# Editing a minibinder against TsaE

The target is TsaE from Alphaproteobacteria, a protein involved in making the tRNA modification threonylcarbamoyladenosine.

Target sequence: MYQLLKKKLDLDQLNILANDIALNSNCGDLLLLKGELGAGKTSFCRFFINSMYEKYSLPKPKIIRSPSFPILINYKIKNFEIFHYDFYRLKNVNELRELNIFENIQKNITLIEWPEIILRYKNITNYYLLNFKIINLKLRQIEIFHNNKAKLQDVYR

The site is mostly loops, with a little helix and strand, and mixes hydrophobic, polar and charged side chains. A 63-residue minibinder faces it with two helices.

Starting binder: MTKKEKLKILEFILDVAKDAAYYYGDLAADPGASDADREEYERQERQFIEAFRIVKKIYDRLA

Computed backbone of the complex, before any changes:
Amino acid sequence: MYQLLKKKLDLDQLNILANDIALNSNCGDLLLLKGELGAGKTSFCRFFINSMYEKYSLPKPKIIRSPSFPILINYKIKNFEIFHYDFYRLKNVNELRELNIFENIQKNITLIEWPEIILRYKNITNYYLLNFKIINLKLRQIEIFHNNKAKLQDVYR
Amino acid sequence: MTKKEKLKILEFILDVAKDAAYYYGDLAADPGASDADREEYERQERQFIEAFRIVKKIYDRLA
């Protein structure tokens, strides 16, 4: 894993970061979001999804919710989708296999909150790992890693 | 009550607190919310996040 970025950010700065990542994102990208409850994972996903709609000149969704109950909420962008997963309730690898996640990765952009179970599944390549840590009421620490060394060339604010 | 039964109850409470935190977080993120409503939703969200953290520590010690 190669570290791309480590910053302490408030909510407005998180929005800017999510926008920059969305601008550089393409189909096949997988973003794994680790962190405690309230660390900024869902906020990042909202900012990212809104930015993708703007990137493609589409009206933003009215509501971008946490996918905790349905496990998955998807957002259609022209010829692909953004898949927003929350794996908090998954108990084991067999439940993960039943979701058929790997069949959709190459065609779409995938955001996963609480990704620990998929990280134990050793067939994953080409993913971003975002670690969110609570610093205080206003600030979060965000670390971004990728498992492809070529991504070290990317510039993030 | 058995240890197994206690852990199942704590898992239920964790799920409820997590869902409540997400519910209020989603409400606070609605651009249509007034400043007063958003401030209350953020307060509720913080309360449930703290409840979750407390119950999680209890769960982890028992498990």

All structures and outcomes here are computed predictions, not measurements. Each step edits the current lead, the best design up to that point.

## Step 1: Y to D at position 22

With Y to D at position 22 in place, the target is predicted to be engaged far better than by the starting design. On binder helix 1, Y22 lies against target L37, S66 and S68 and hydrogen-bonds to W114. D22 keeps the S66 contact and hydrogen-bonds to S68. A short polar group seems to suit these serines, despite the like charge of target D86 nearby. This variant becomes the current lead.

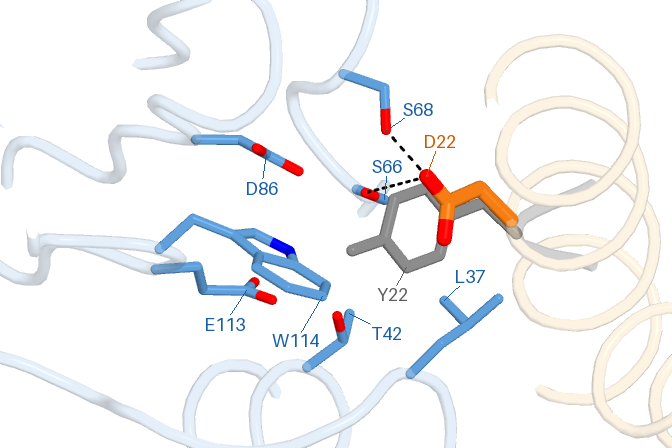
Y to D at position 22 near target S66, S68, D86 and W114, with the old side chain gray, the new one orange and target residues blue. Here and below, any dashes link polar atoms that lie close in one sampled model; the description keeps to bonds found in a majority of the models.

## Step 2: K to M at position 18

Modeling suggests that, with K to M at position 18, the binder loses much of its affinity. On helix 1, K18 rests against target L37, Y88 and W114, hydrogen-bonds to S68 and forms a salt bridge with D86. The variant has no reliable placement. Methionine offers a hydrophobic chain but no charged tip, which is probably what matters. K18 stays.

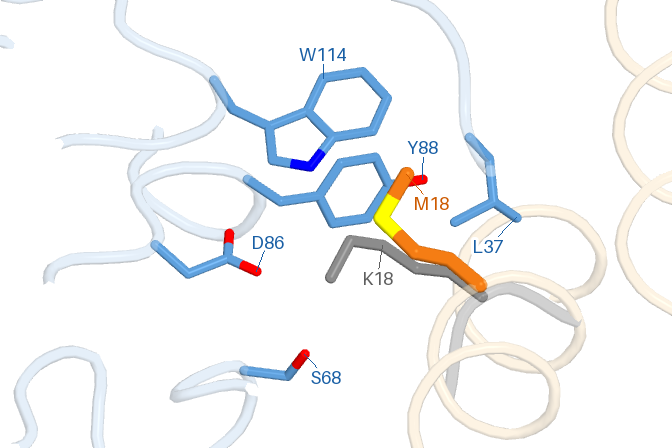
K to M at position 18, laid onto the earlier pose, with target L37, D86, Y88 and W114.

## Step 3: D to E at position 22

Set against the current lead, D to E at position 22 is predicted to underperform. E22 still hydrogen-bonds to target S68 and sits near D86, but gives up the S66 contact. Binder D26 also loses its hydrogen bond to the S66 backbone. The charge is unchanged, so the extra length is the likely problem. D22 stays.

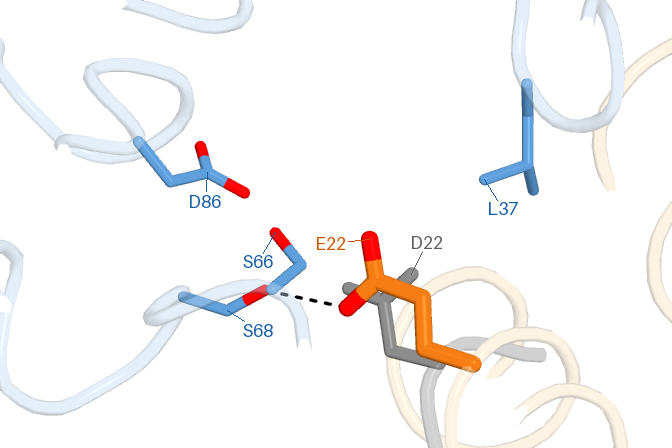
D to E at position 22, with target S66, S68 and D86.

## Step 4: D to E at position 26

On this prediction, D to E at position 26 makes binding weaker. D26, on helix 1, forms a salt bridge with target R46, touches R65 and hydrogen-bonds to the S66 backbone. E26 only rests against I63 and R65. Binder K18 and D22 also lose their serine contacts, suggesting that the longer acid unsettles the polar network. D26 stays.

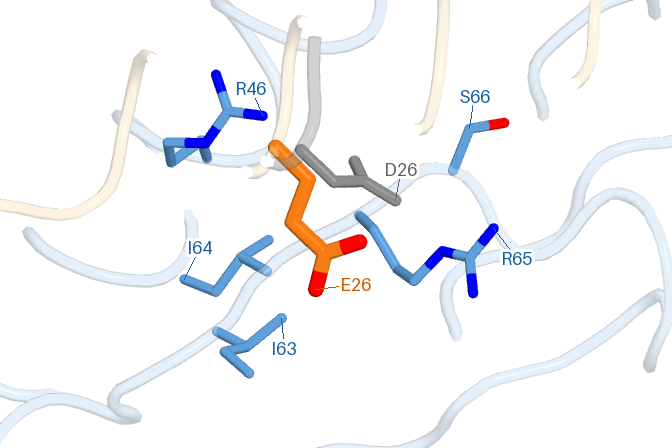
D to E at position 26, with target R46, I63, R65 and S66.

## Step 5: F to M at position 52

F to M at position 52 is computed to be strongly unfavorable. F52, on helix 2, lies against target L37 and Y88, while the variant finds no dependable pose. A flexible chain may be a poor substitute for a broad, rigid ring. F52 stays.

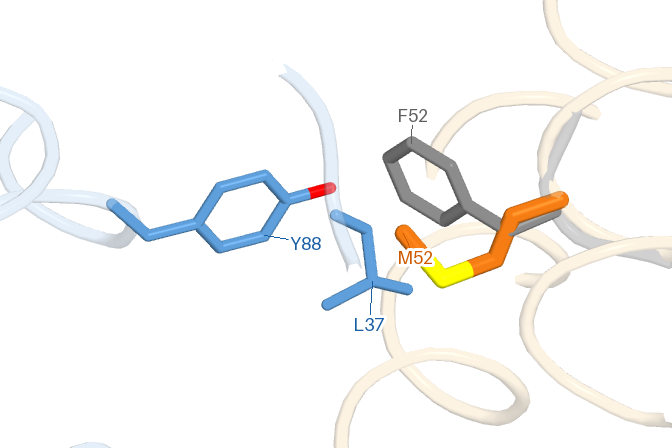
F to M at position 52, laid onto the earlier pose, with target L37 and Y88.

## Step 6: I to M at position 49

When I to M at position 49 is introduced, the predicted complex is far weaker. I49, on helix 2, sits against target L37 and G38, and the variant cannot be placed with confidence. Both side chains are hydrophobic, so isoleucine's compact, branched shape may be what fits this loop. I49 stays.

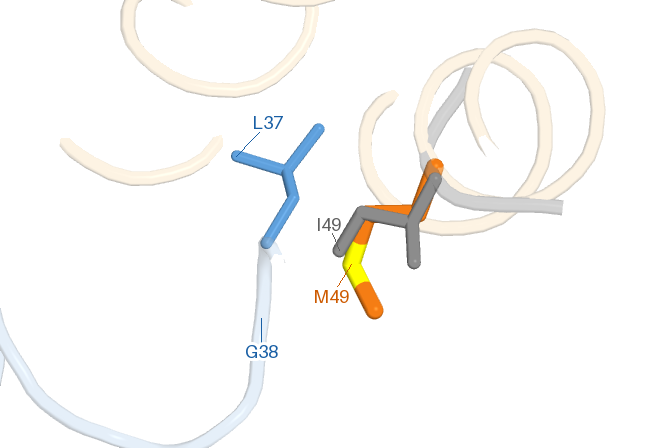
I to M at position 49, with target L37 and G38.

## Step 7: F to Y at position 52

With F to Y at position 52, the modeled target is engaged about as well as by the current lead. Y52 meets target L37 and Y88 just as F52 does. The ring appears to do the work, with the hydroxyl adding little. The edit is not kept.

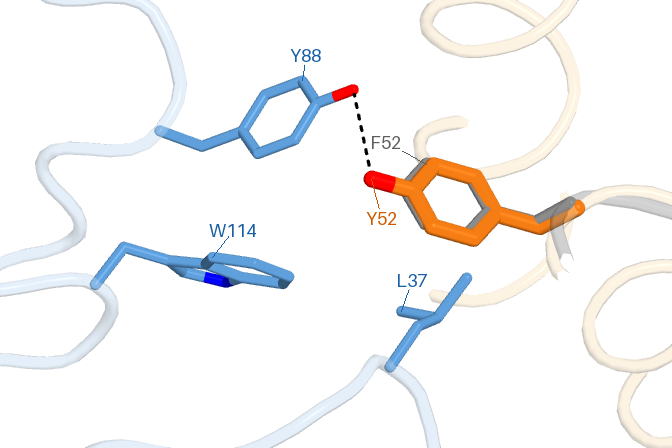
F to Y at position 52, with target L37, Y88 and W114.

## Step 8: D to L at position 19

Modeling suggests that the binder gains affinity with D to L at position 19. On helix 1, D19 touches target F69 and forms a salt bridge with R89. L19 instead leans on S68, while binder D22 gains packing against S68 and D26 against S66. A closer fit along this loop may outweigh the lost charge pair. This variant becomes the current lead.

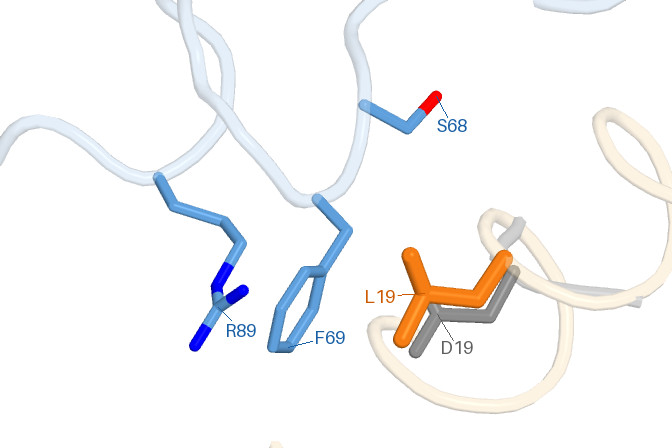
D to L at position 19, with target S68, F69 and R89.

## Step 9: F to W at position 52

F to W at position 52 roughly matches the current lead in the prediction. W52 keeps target L37, reaches E36 and W114, and hydrogen-bonds to Y88. Binder D15 gains a salt bridge with target K91. The contacts do not explain why these additions bring no benefit. F52 stays.

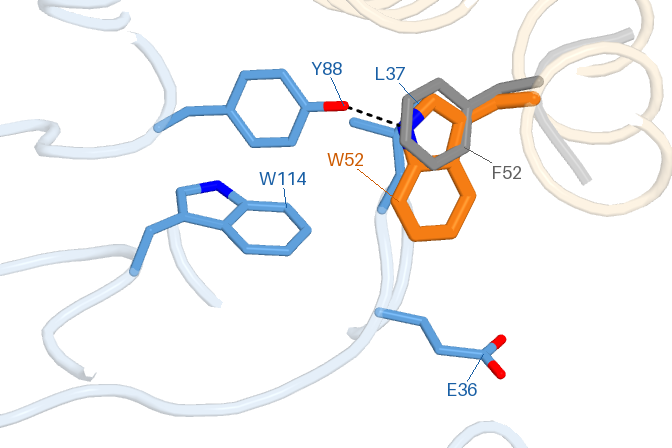
F to W at position 52, with target E36, L37, Y88 and W114.

## Step 10: R to L at position 46

On this prediction, R to L at position 46 makes binding essentially no different. The binder's own R46, on helix 2, only grazes target L137, and L46 makes no lasting contact. There seems to be little to lose here. The edit is not kept.

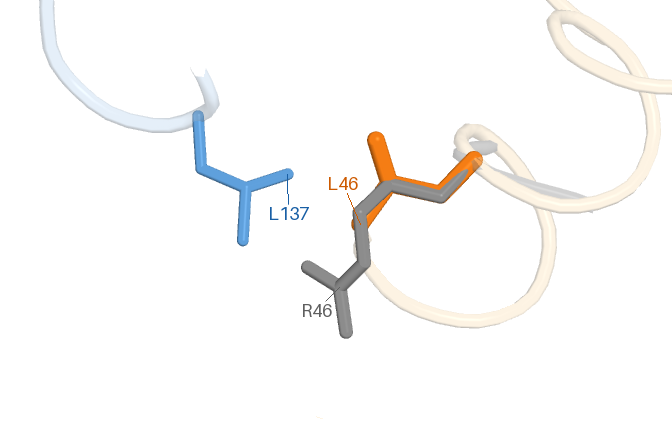
R to L at binder position 46, with target L137.

## Step 11: D to L at position 26

D to L at position 26 is computed to be unfavorable. Like glutamate, leucine rests against target I63 and R65, without the R46 salt bridge or the S66 backbone hydrogen bond. Binder L19 and D22 also lose packing against the target serines. Together, the two variants suggest that both aspartate's charge and its short reach matter. D26 stays.

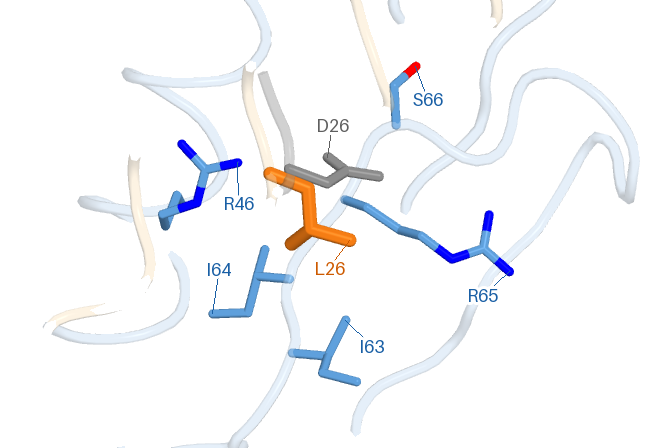
D to L at position 26, with target R46, I63, R65 and S66.

## Step 12: R to D at position 53

When R to D at position 53 is introduced, the modeled complex is about as tight as before. On helix 2, R53 forms a salt bridge with target E36, whereas D53 puts a like charge beside it. Tolerance of this reversal suggests that the pair contributes little, perhaps because water screens it. R53 stays.

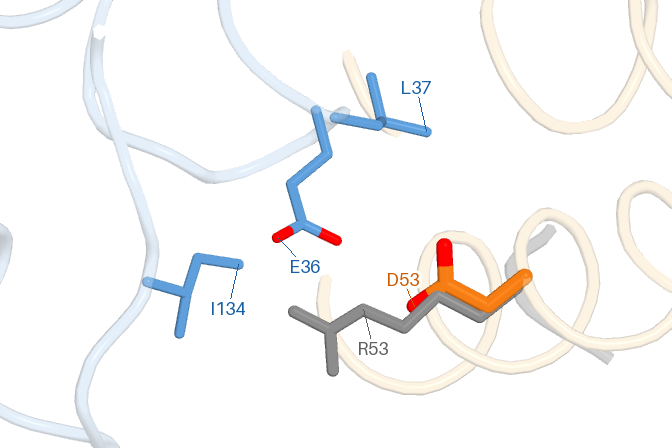
R to D at position 53, with target E36, L37 and I134.

## Step 13: L to M at position 19

With L to M at position 19, predicted engagement is on a par with the current lead. M19 touches target F69 in place of leucine's S68 contact. Either uncharged, hydrophobic chain seems to serve along this loop. L19 stays.

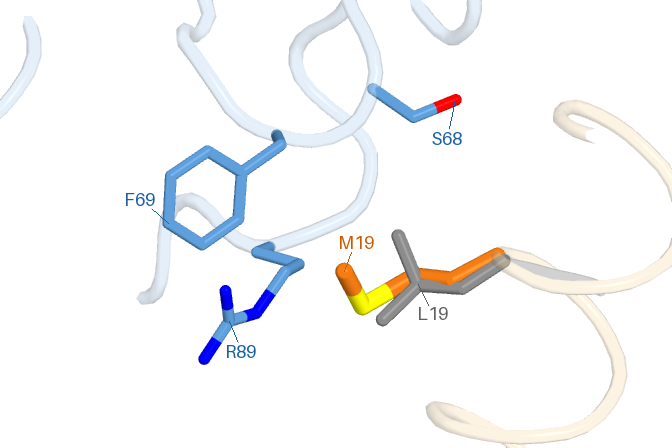
L to M at position 19, with target S68, F69 and R89.

## Step 14: R to V at position 46

Modeling suggests that the binder retains its affinity with R to V at position 46. The shorter valine loses arginine's faint touch on target L137 and finds no stable partner, consistent with a peripheral position. The edit is not kept.

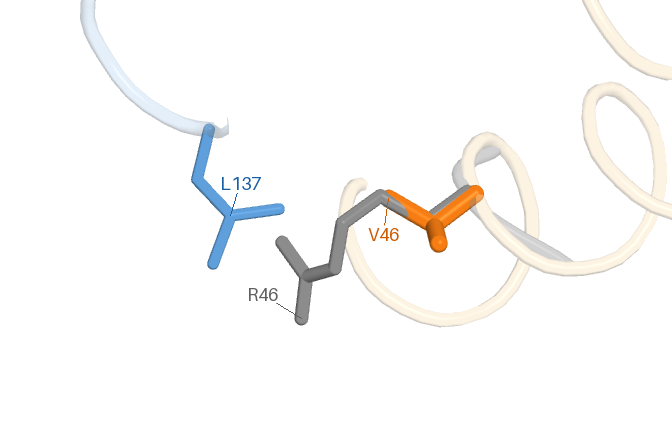
R to V at binder position 46, with target L137.

## Step 15: R to M at position 46

R to M at position 46 is predicted to stand about level with the current lead. Methionine brushes target L137 as lightly as arginine does. None of the hydrophobic replacements tried makes a real contact of it, and binder R46 stays.

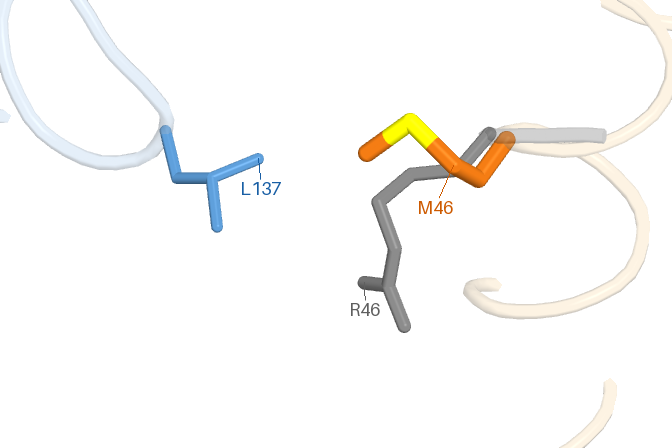
R to M at binder position 46, with target L137.

## Step 16: D to Y at position 22

On this prediction, D to Y at position 22 makes binding far weaker. The restored tyrosine regains target L37 and its hydrogen bond to W114, but loses aspartate's hydrogen bond to S68. Binder D26 loses packing against S66, although D15 gains a salt bridge with target R89. As in step 1, the ring seems too bulky for the best fit here. D22 stays.

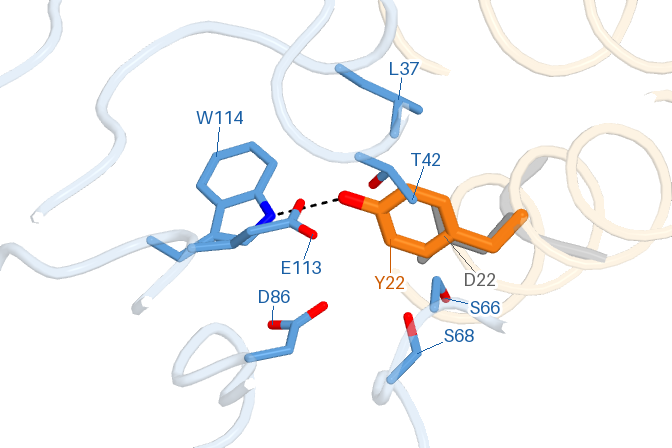
D to Y at position 22, with target L37, S66, S68 and W114.

## Step 17: D to Y at position 15

D to Y at position 15 is computed to be favorable. In the current lead, D15 on helix 1 makes only glancing contact with target Y88. Y15 lies against both Y88 and R89, and its ring plausibly offers a broad surface to the aromatic and arginine side chains. This variant becomes the current lead.

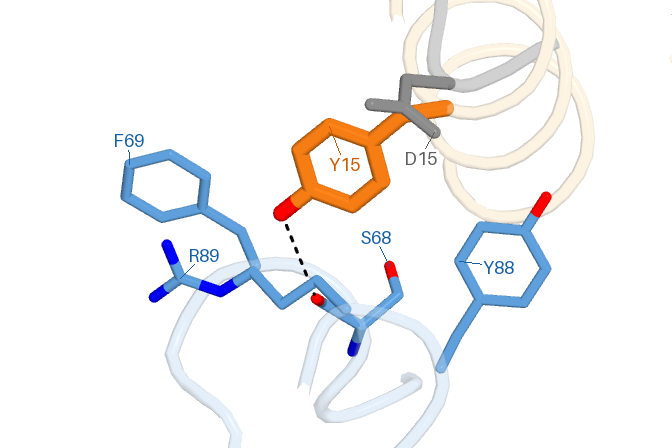
D to Y at position 15, with target F69, Y88 and R89.

## The final design

The best design carries Y to D at position 22, D to L at position 19 and D to Y at position 15. It is predicted to bind far better than the start, with a confidently modeled interface.

Final binder: MTKKEKLKILEFILYVAKLAADYYGDLAADPGASDADREEYERQERQFIEAFRIVKKIYDRLA

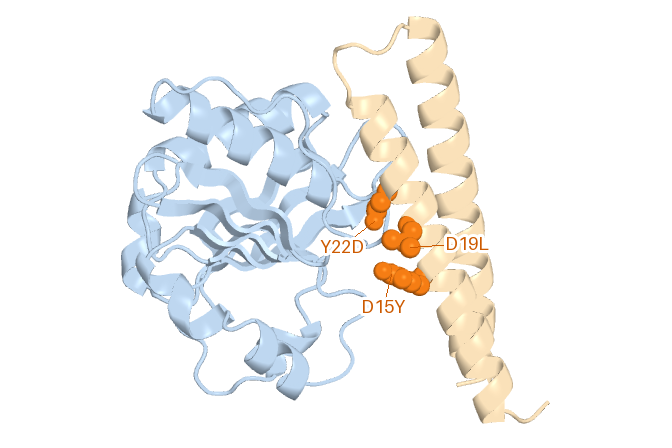
The final complex, with the target pale blue, the binder pale orange and side chains that differ from the start as orange spheres.

## What this target wants

On binder helix 1, the predictions favor lysine at position 18, lying across target L37, Y88 and W114 and pairing with D86. They favor short acids further along: D22 for target S66 and S68, and D26 for target R46 and the S66 backbone. Position 19 does better with leucine or methionine than with aspartate, and position 15 with tyrosine against target Y88 and R89.

On helix 2, they favor isoleucine at position 49 against target L37, and an aromatic ring (F, Y or W) at position 52 against L37 and Y88. Binder positions 46 and 53 tolerate the edits tried.

The predictions argue against methionine at positions 18, 49 and 52, glutamate or tyrosine at 22, and glutamate or leucine at 26. At this site, side chains of the right length and shape appear to count for more than additional contacts.